# Designing a minibinder against a Bacillota HD domain-containing protein

Target, an HD domain-containing protein from Bacillota: MDKVTKTKEYLTDLFNQSEYLKEQPLQREYRYDHTLRVSYWGKEIATKEGLDVEALIVGCLLHDISYIEEMPTKEAWLNHGRRSAEIAKPFLETLGFDNTTMMDILYGIAIHVDNKSDFIWNKSILADSISDADNIDRFDVYRIYETLEYDKFSHMNNSEKIEYCQTRISRVNSNAGVEFATVSATQLFHERLATMKEFFEKMLEQCQRTV

Starting binder: DEKIEDLMWFLDQGFASGADPEDVLEKFRRNTGLSAEEVRQVVEEFLESDDAFYFFFSSAFDDVLDAFLRR

The predicted pose of the binder on its target:
């Protein structure tokens, strides 16, 4: 069984066995699905950049596994990258990566939240690409759905919808200069940003001509 | 700052669980002991900050904040 399949089984088992997540089914589904979406972007970045594809997918799959535990304080929440790396380490040791690759994965997981680790290692393109994959997902098409649902767009009147779309477009525009660790990740991000902008521009036009 | 980190913590949990944004802001207020006006100031600072880049990009907090302050 390849490393990616083993990691997905490990992830699924942890999420299904978590006592905390058994009481939080919406969070379980949200976090599990998010992790799978991020791993797709890890694959795309690694393929386009000539990185270790298995390593980046594995790092992305494991980057948020600490959400199987309650985070009862802000400090626990800020630490979730480091905690995820701590939980993942015994499992990663079983996958047969060389030590440098394994440490790159663990470091990328540890730093993805706040750029801090509790062990000494060096930044690498692989490690930084875990965070980049996570950030690309935040601007993908599924995020449009999540944003509309959370903001209760369907409950807004037409004037409110116009203002909402104008604000979303302004937020998209403020990100035009964002650069990631690789050219491929930067391009993938801006392609997603362009799609999000087009969606809200078309929604805005439709709302404005509803007279 | 620490209040923005607190806000991001509550927003992360609320979005993942489908919580109403107004309820998220009320939990933030109770946890921090801030007045409604102070909550407004923190939310406005958050929306102006680089941290808002990485979190949902929701404009709902402007509207929810107005509703929250009117309560």
């Amino acid at each position: 069984m390849d490393k990616v399949t083993k990691t997905k089984e490990y992830l699924t088992d942890l999420f299904n066995q978590s006592e905390y997540l058994k009481e939080q089914p919406l969070q379980r589904e949200y976090r599990y699905d998010h992790t799978l979406r991020v791993s797709y972007w890890g694959k795309e970045i690694a393929t386009k950049e000539g990185l270790d594809v298995e390593a980046l997918i594995v790092g992305c799959l494991l980057h948020d596994i600490s959400y199987i535990e309650e985070m009862p304080t802000k400090e626990a929440w800020l630490n979730h990258g480091r905690r995820s790396a701590e939980i993942a380490k015994p499992f990663l040791e079983t996958l047969g990566f060389d030590n440098t690759t394994m440490m790159d994965i663990l470091y990328g997981i540890a730093i993805h939240v706040d750029n801090k680790s509790d062990f000494i290692w060096n930044k690498s393109i692989l490690a930084d690409s875990i965070s980049d994959a996570d950030n690309i997902d935040r601007f993908d098409v599924y995020r449009i759905y999540e944003t509309l649902e959370y903001d209760k767009f369907s409950h807004m009147n037409n004037s409110e919808k116009i203002e909402y779309c104008q604000t979303r477009i302004s937020r998209v525009n403020s990100n035009a200069g964002v650069e990631f660790a690789t050219v491929s990740a930067t391009q993938l991000f801006h392609e997603r940003l362009a799609t999000m902008k087009e969606f809200f521009e078309k929604m805005l036009e439709q709302c404005q001509r509803t007279v | 700052d620490e209040k923005i980190e607190d806000l991001m913590w509550f927003l992360d949990q609320g979005f993942a669980s489908g919580a109403d944004p107004e309820d998220v802001l009320e939990k933030f207020r109770r946890n921090t002991g801030l007045s409604a006006e102070e909550v407004r100031q923190v939310v406005e600072e958050f929306l102006e900050s680089d941290d808002a880049f990485y979190f949902f990009f929701s404009s709902a907090f402007d509207d929810v904040l107005d509703a929250f302050l009117r309560r």

All structures and outcomes here are computed rather than measured, so real binding may differ.

## Trial 1: W9Y

W9 lies in the binder's first helix, with no contacts to assign because the starting design cannot be placed reliably. Predicted binding is stronger with tyrosine, and this becomes the working design. Y9 hydrogen-bonds to the target backbone at M71, P72 and T73 and rests against T73, K74 and W77. Its hydroxyl may help anchor the helix to this loop.

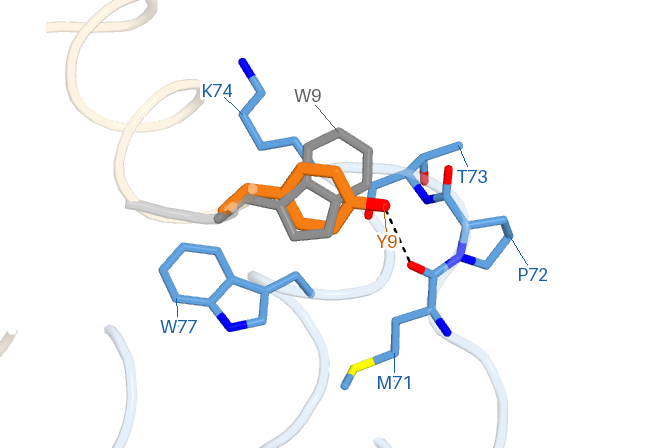
W9Y beside target M71, P72, T73, K74 and W77, with the old side chain gray, the new one orange and target residues blue. Each close-up shows one of several predicted models, with close polar atoms joined by dashes; a bond that most other predictions lack is treated as absent in the text.

## Trial 2: A19E

The binder's loop residue A19 only grazes target Y150. The modelled interface improves, and the swap stays. E19 makes a backbone hydrogen bond with Y150, and binder D12 gains one with target R31. The benefit may come from how the loop settles, since no salt bridge appears for the glutamate.

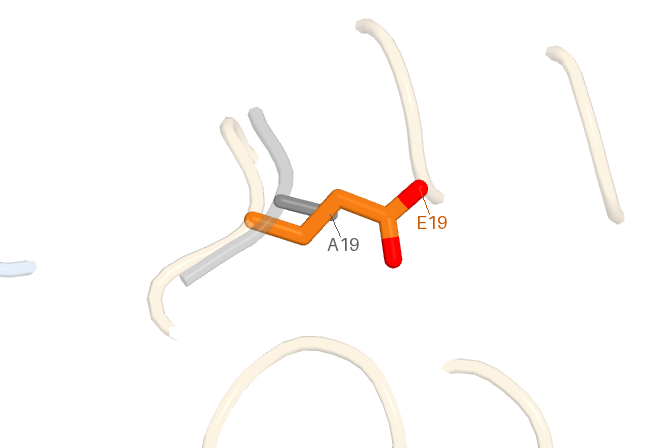
A19E, with no target residue near enough to draw.

## Trial 3: A52K and S59Q

In the binder's fourth helix, A52 brushes target R171 and S59 contacts T167. Predicted binding is much stronger, and both swaps join the working design. The pose shifts: Q59 lies against target F139, K52 only skims E179, and binder F53 leaves F139 and N175 for L78, V113 and D114. Better seating of the helix is a likely reason, though neither swap can be credited separately.

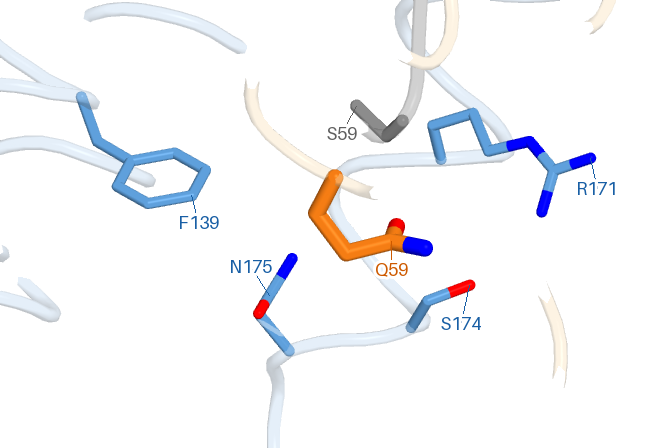
S59Q near target F139, R171, S174 and N175, with the old binder laid onto the new pose.

## Trial 4: F56K and F57Y

Binder F56 nestles among target N135, F139, V178, F180 and F189, while F57 meets W77 and R138. The modelled interface deteriorates sharply, and both swaps are dropped. K56 finds a salt bridge with target D134 and a hydrogen bond to the H112 backbone but leaves the hydrophobic cluster. Y57 keeps only W77. The new polar contacts may not repay the lost packing.

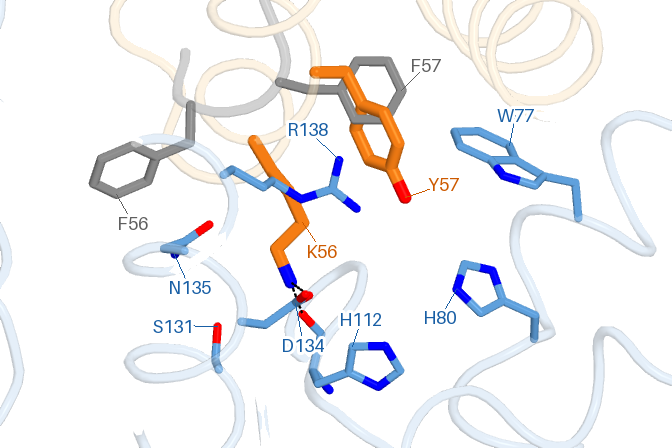
F56K and F57Y among target W77, H112, D134, N135 and R138.

## Trial 5: F55L and D66Q

Binder F55 lightly touches target S174 and N175. D66, further along the fourth helix, contacts T167 and forms salt bridges with R168 and R171. This variant is predicted to bind far more weakly and is set aside. L55 stays peripheral, while Q66 has no lasting contact. Removing a negative charge beside two arginines is the likelier cost, although F55L may contribute.

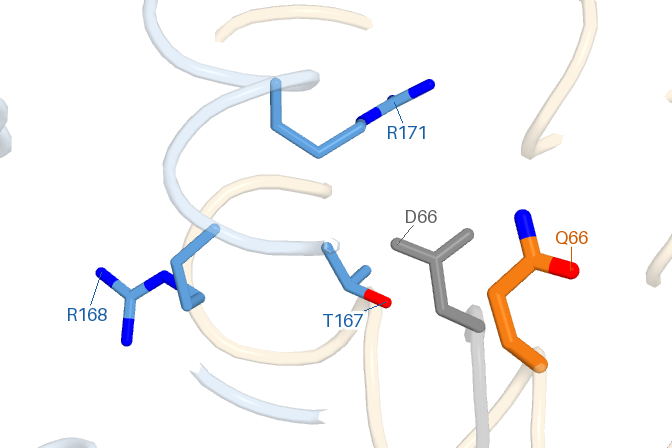
D66Q beside target T167, R168 and R171.

## Trial 6: D6E, S58E and D66Q

Binder D6, in the first helix, pairs with target K74, S58 in the fourth has no steady partner, and D66 bridges R168 and R171. Predicted binding is reduced, so the working design stands. E58 gains a salt bridge with R171, but E6 hardly reaches K74 and Q66 disengages. One new ion pair apparently cannot replace the established ones.

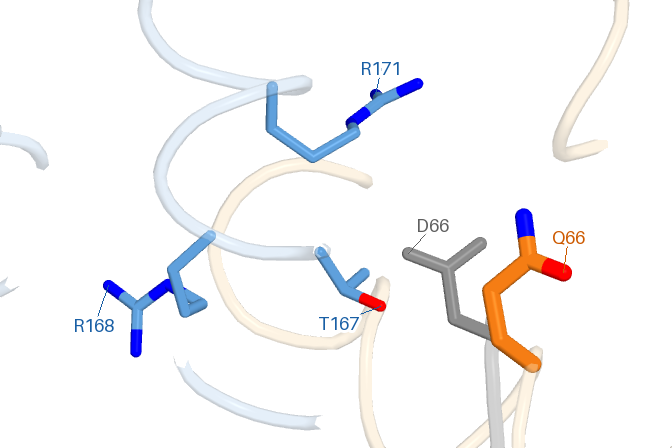
D66Q with target T167, R168 and R171.

## Trial 7: F56K and D63S

Binder F56 occupies its hydrophobic cluster, while D63 touches target T147, R168 and the like-charged D151. Predicted binding is weaker, and neither swap is kept. S63 hydrogen-bonds to D151 and meets Y164, but K56 retains only N135. Losing the ring's packing probably outweighs any relief from charge repulsion.

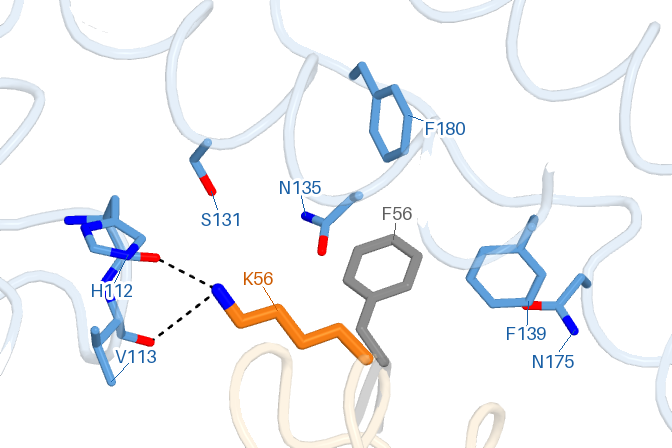
F56K near target H112, V113, N135, F139 and F180.

## Trial 8: Y9W, F56Y and D63H

Binder Y9 holds the target's M71–T73 backbone, F56 sits against the cluster around F180, and D63 lies close to the acidic D151. The variant is predicted to bind more tightly and becomes the working design.

The restored W9 hydrogen-bonds to the M71 backbone and lies along P72, T73, K74 and W77, so tyrosine is not essential here. Y56 keeps V178 and F180. H63 hydrogen-bonds to D151 and contacts T147, Y150 and R168. Trading repulsion for a hydrogen bond is a plausible gain, but the three effects cannot be separated.

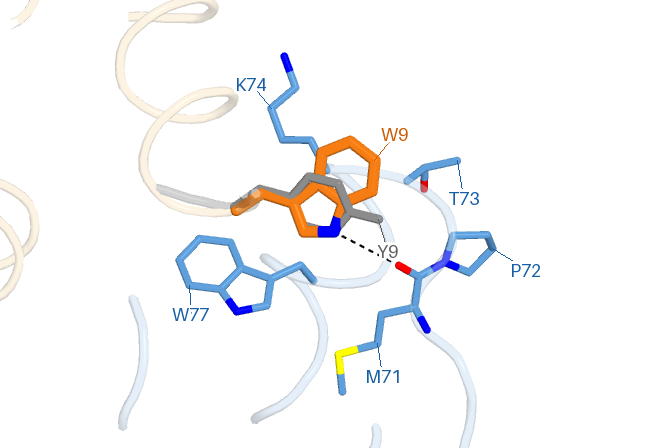
Y9W against target M71, P72, T73, K74 and W77.

## Trial 9: Y56R

Binder Y56 leans on target V178 and F180. With arginine, predicted binding is essentially unchanged, and the tyrosine stays. R56 still touches F180 and adds a hydrogen bond to the E179 backbone, which may offset the lost V178 contact. In this setting, a ring seems optional.

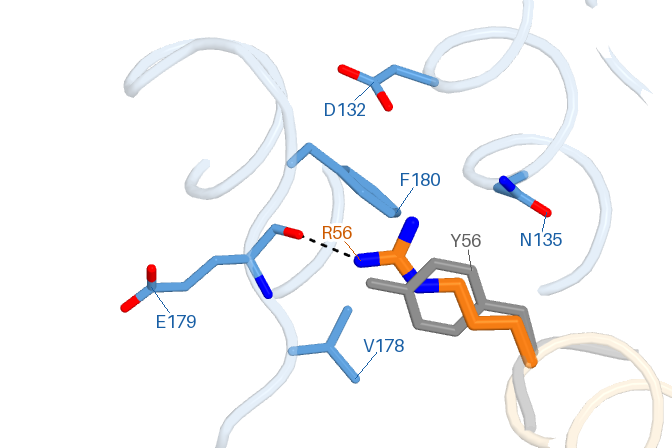
Y56R near target N135, V178, E179 and F180.

## Trial 10: A36S, S58E and D66Q

Neither A36, in the binder's third helix, nor S58 has a regular target contact, whereas D66 pairs with R168 and R171. Predicted binding falls steeply, and the swaps are discarded. S36 remains unengaged, E58 bridges to R171, and Q66 has no partner. Binder D6 also loses its salt bridge with target K74. Disturbed charge pairing around the arginines may be responsible.

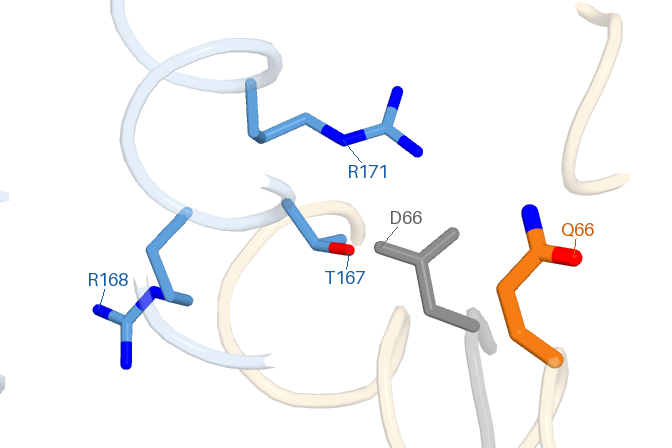
D66Q next to target T167, R168 and R171.

## Trial 11: D62L

Binder D62 forms a salt bridge with target R168 and lies against R171. Predicted binding is much weaker with leucine, so the aspartate stays. L62 preserves the R171 contact but cannot pair with R168. This lone swap suggests that the basic patch needs charge as well as shape.

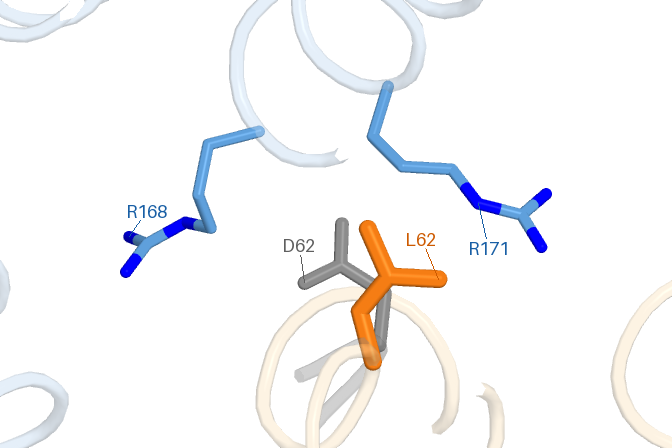
D62L beside target R168 and R171.

## Trial 12: S58E

Binder S58 makes no consistent contact with the target. The modelled interface deteriorates markedly, and the swap is dropped. E58 forms a salt bridge with target R171, yet the binder's first helix loses D6's bridge to K74 and D12's backbone hydrogen bond to R31. The new pair may tug the binder out of place. This swap could also account for some of the decline in trials 6 and 10.

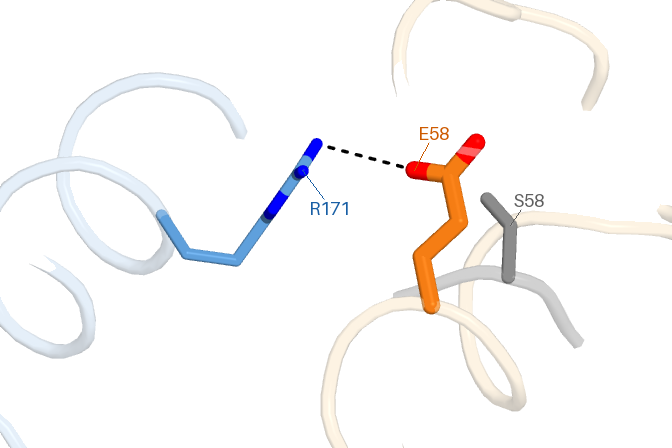
S58E with target R171.

## Trial 13: L47Q and F61P

L47, in the binder's third helix, rests on target R171, and F61 just reaches R143. The pair is predicted to bind much more weakly and is not kept. Q47 retains R171 and adds a backbone hydrogen bond to it, but P61 has no stable contact, the pose shifts, and binder Y56 loses target F180. Proline may distort the fourth helix, though its effect is not isolated.

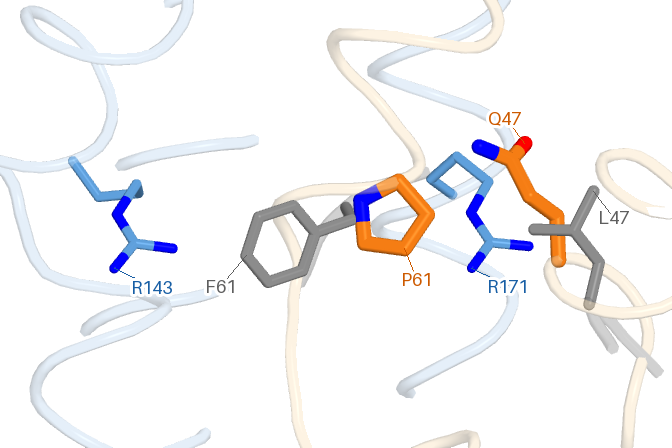
L47Q and F61P near target R143 and R171.

## Trial 14: V64Y

Binder V64 sits against target Y150. Predicted binding is reduced, leaving the working design as it is. Y64 gives up that contact and merely grazes D151, while binder E19 loses its backbone hydrogen bond with Y150. The larger ring probably does not fit where valine does.

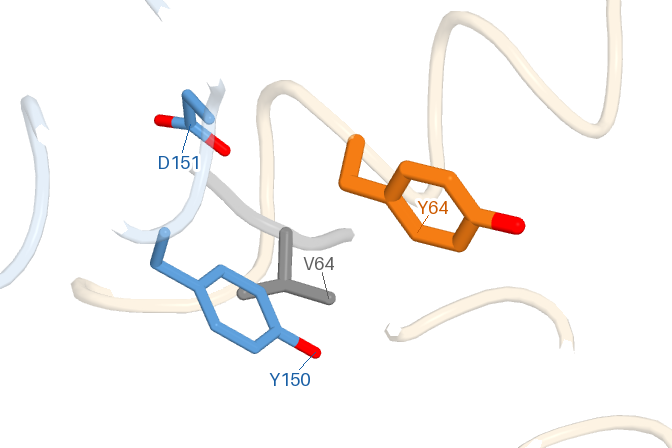
V64Y beside target Y150 and D151.

## Trial 15: F15H, Q59L and D62N

In the binder's first helix, F15 contacts target Y30, R143, E146 and Y150. Q59 touches F139 and hydrogen-bonds to N175, and D62 pairs with R168. Predicted binding is far weaker, and all three swaps are dropped. H15 loses R143, L59 exchanges N175 for contacts with R171 and R168, and N62 loses the salt bridge. That last loss echoes D62L, but any of the three could contribute.

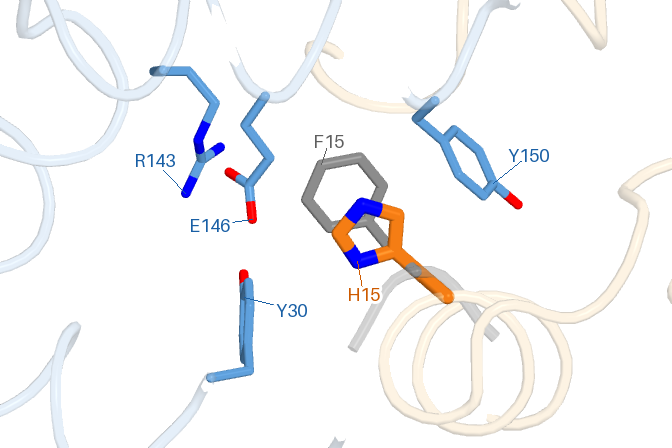
F15H among target Y30, R143, E146 and Y150.

## Trial 16: M8F

M8, in the binder's first helix, lies against target W77. The modelled interface deteriorates greatly, so methionine stays. F8 still touches W77, while binder A60 loses target R138 and F139. A rigid ring may seat the binder less well, but the contacts do not clearly explain so large a drop.

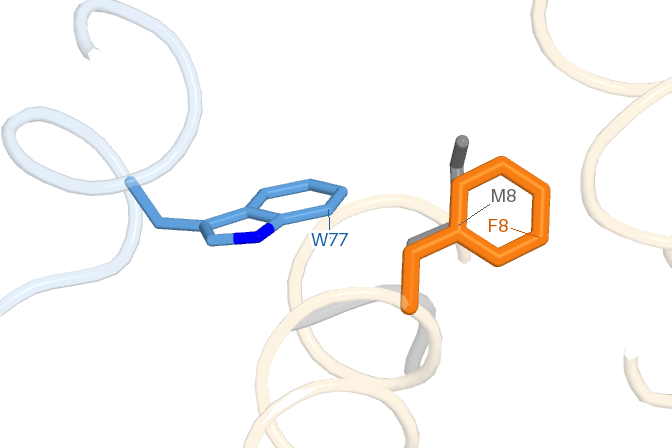
M8F against target W77.

## The best design

The best design comes from trial 8: DEKIEDLMWFLDQGFASGEDPEDVLEKFRRNTGLSAEEVRQVVEEFLESDDKFYFYFSQAFDHVLDAFLRR

It carries A19E, A52K, F56Y, S59Q and D63H, with W9 restored. It has a confidently modelled interface and is predicted to bind much more tightly than the start.

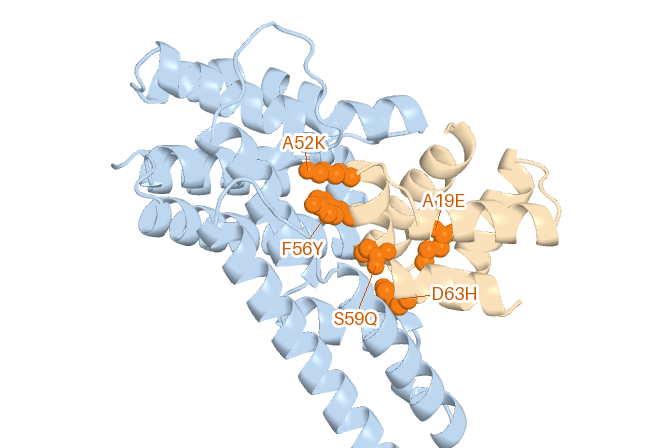
The whole final complex, with the target pale blue, the binder pale orange and side chains that differ from the start as orange spheres.

## What this target wants

Along the binder's first helix, the predictions favor an aromatic hydrogen-bond donor at position 9 for the target's M71–T73 loop, and flexible methionine at 8 against W77. The best model also pairs binder D6 and D12 with target K74 and R31, and sets F15 near Y30 and Y150. In the following loop, glutamate is favored over alanine at 19.

On the fourth helix, they favor aspartate at 62, and probably at 66, facing target R168 and R171. Compact valine at 64 suits target Y150, and binder F53 and F57 cover target W77. Position 56 appears to need a side chain that reaches target F180, as phenylalanine, tyrosine and arginine do. K52, Q59 near target F139 and N175, and H63 beside target D151 are favored only as parts of combined swaps.

The predictions argue against removing the charge at binder position 62, putting rings at 8 or 64, and probably lysine at 56 or proline within the fourth helix. They also disfavor glutamate at 58, where a new salt bridge comes with weaker predicted binding overall.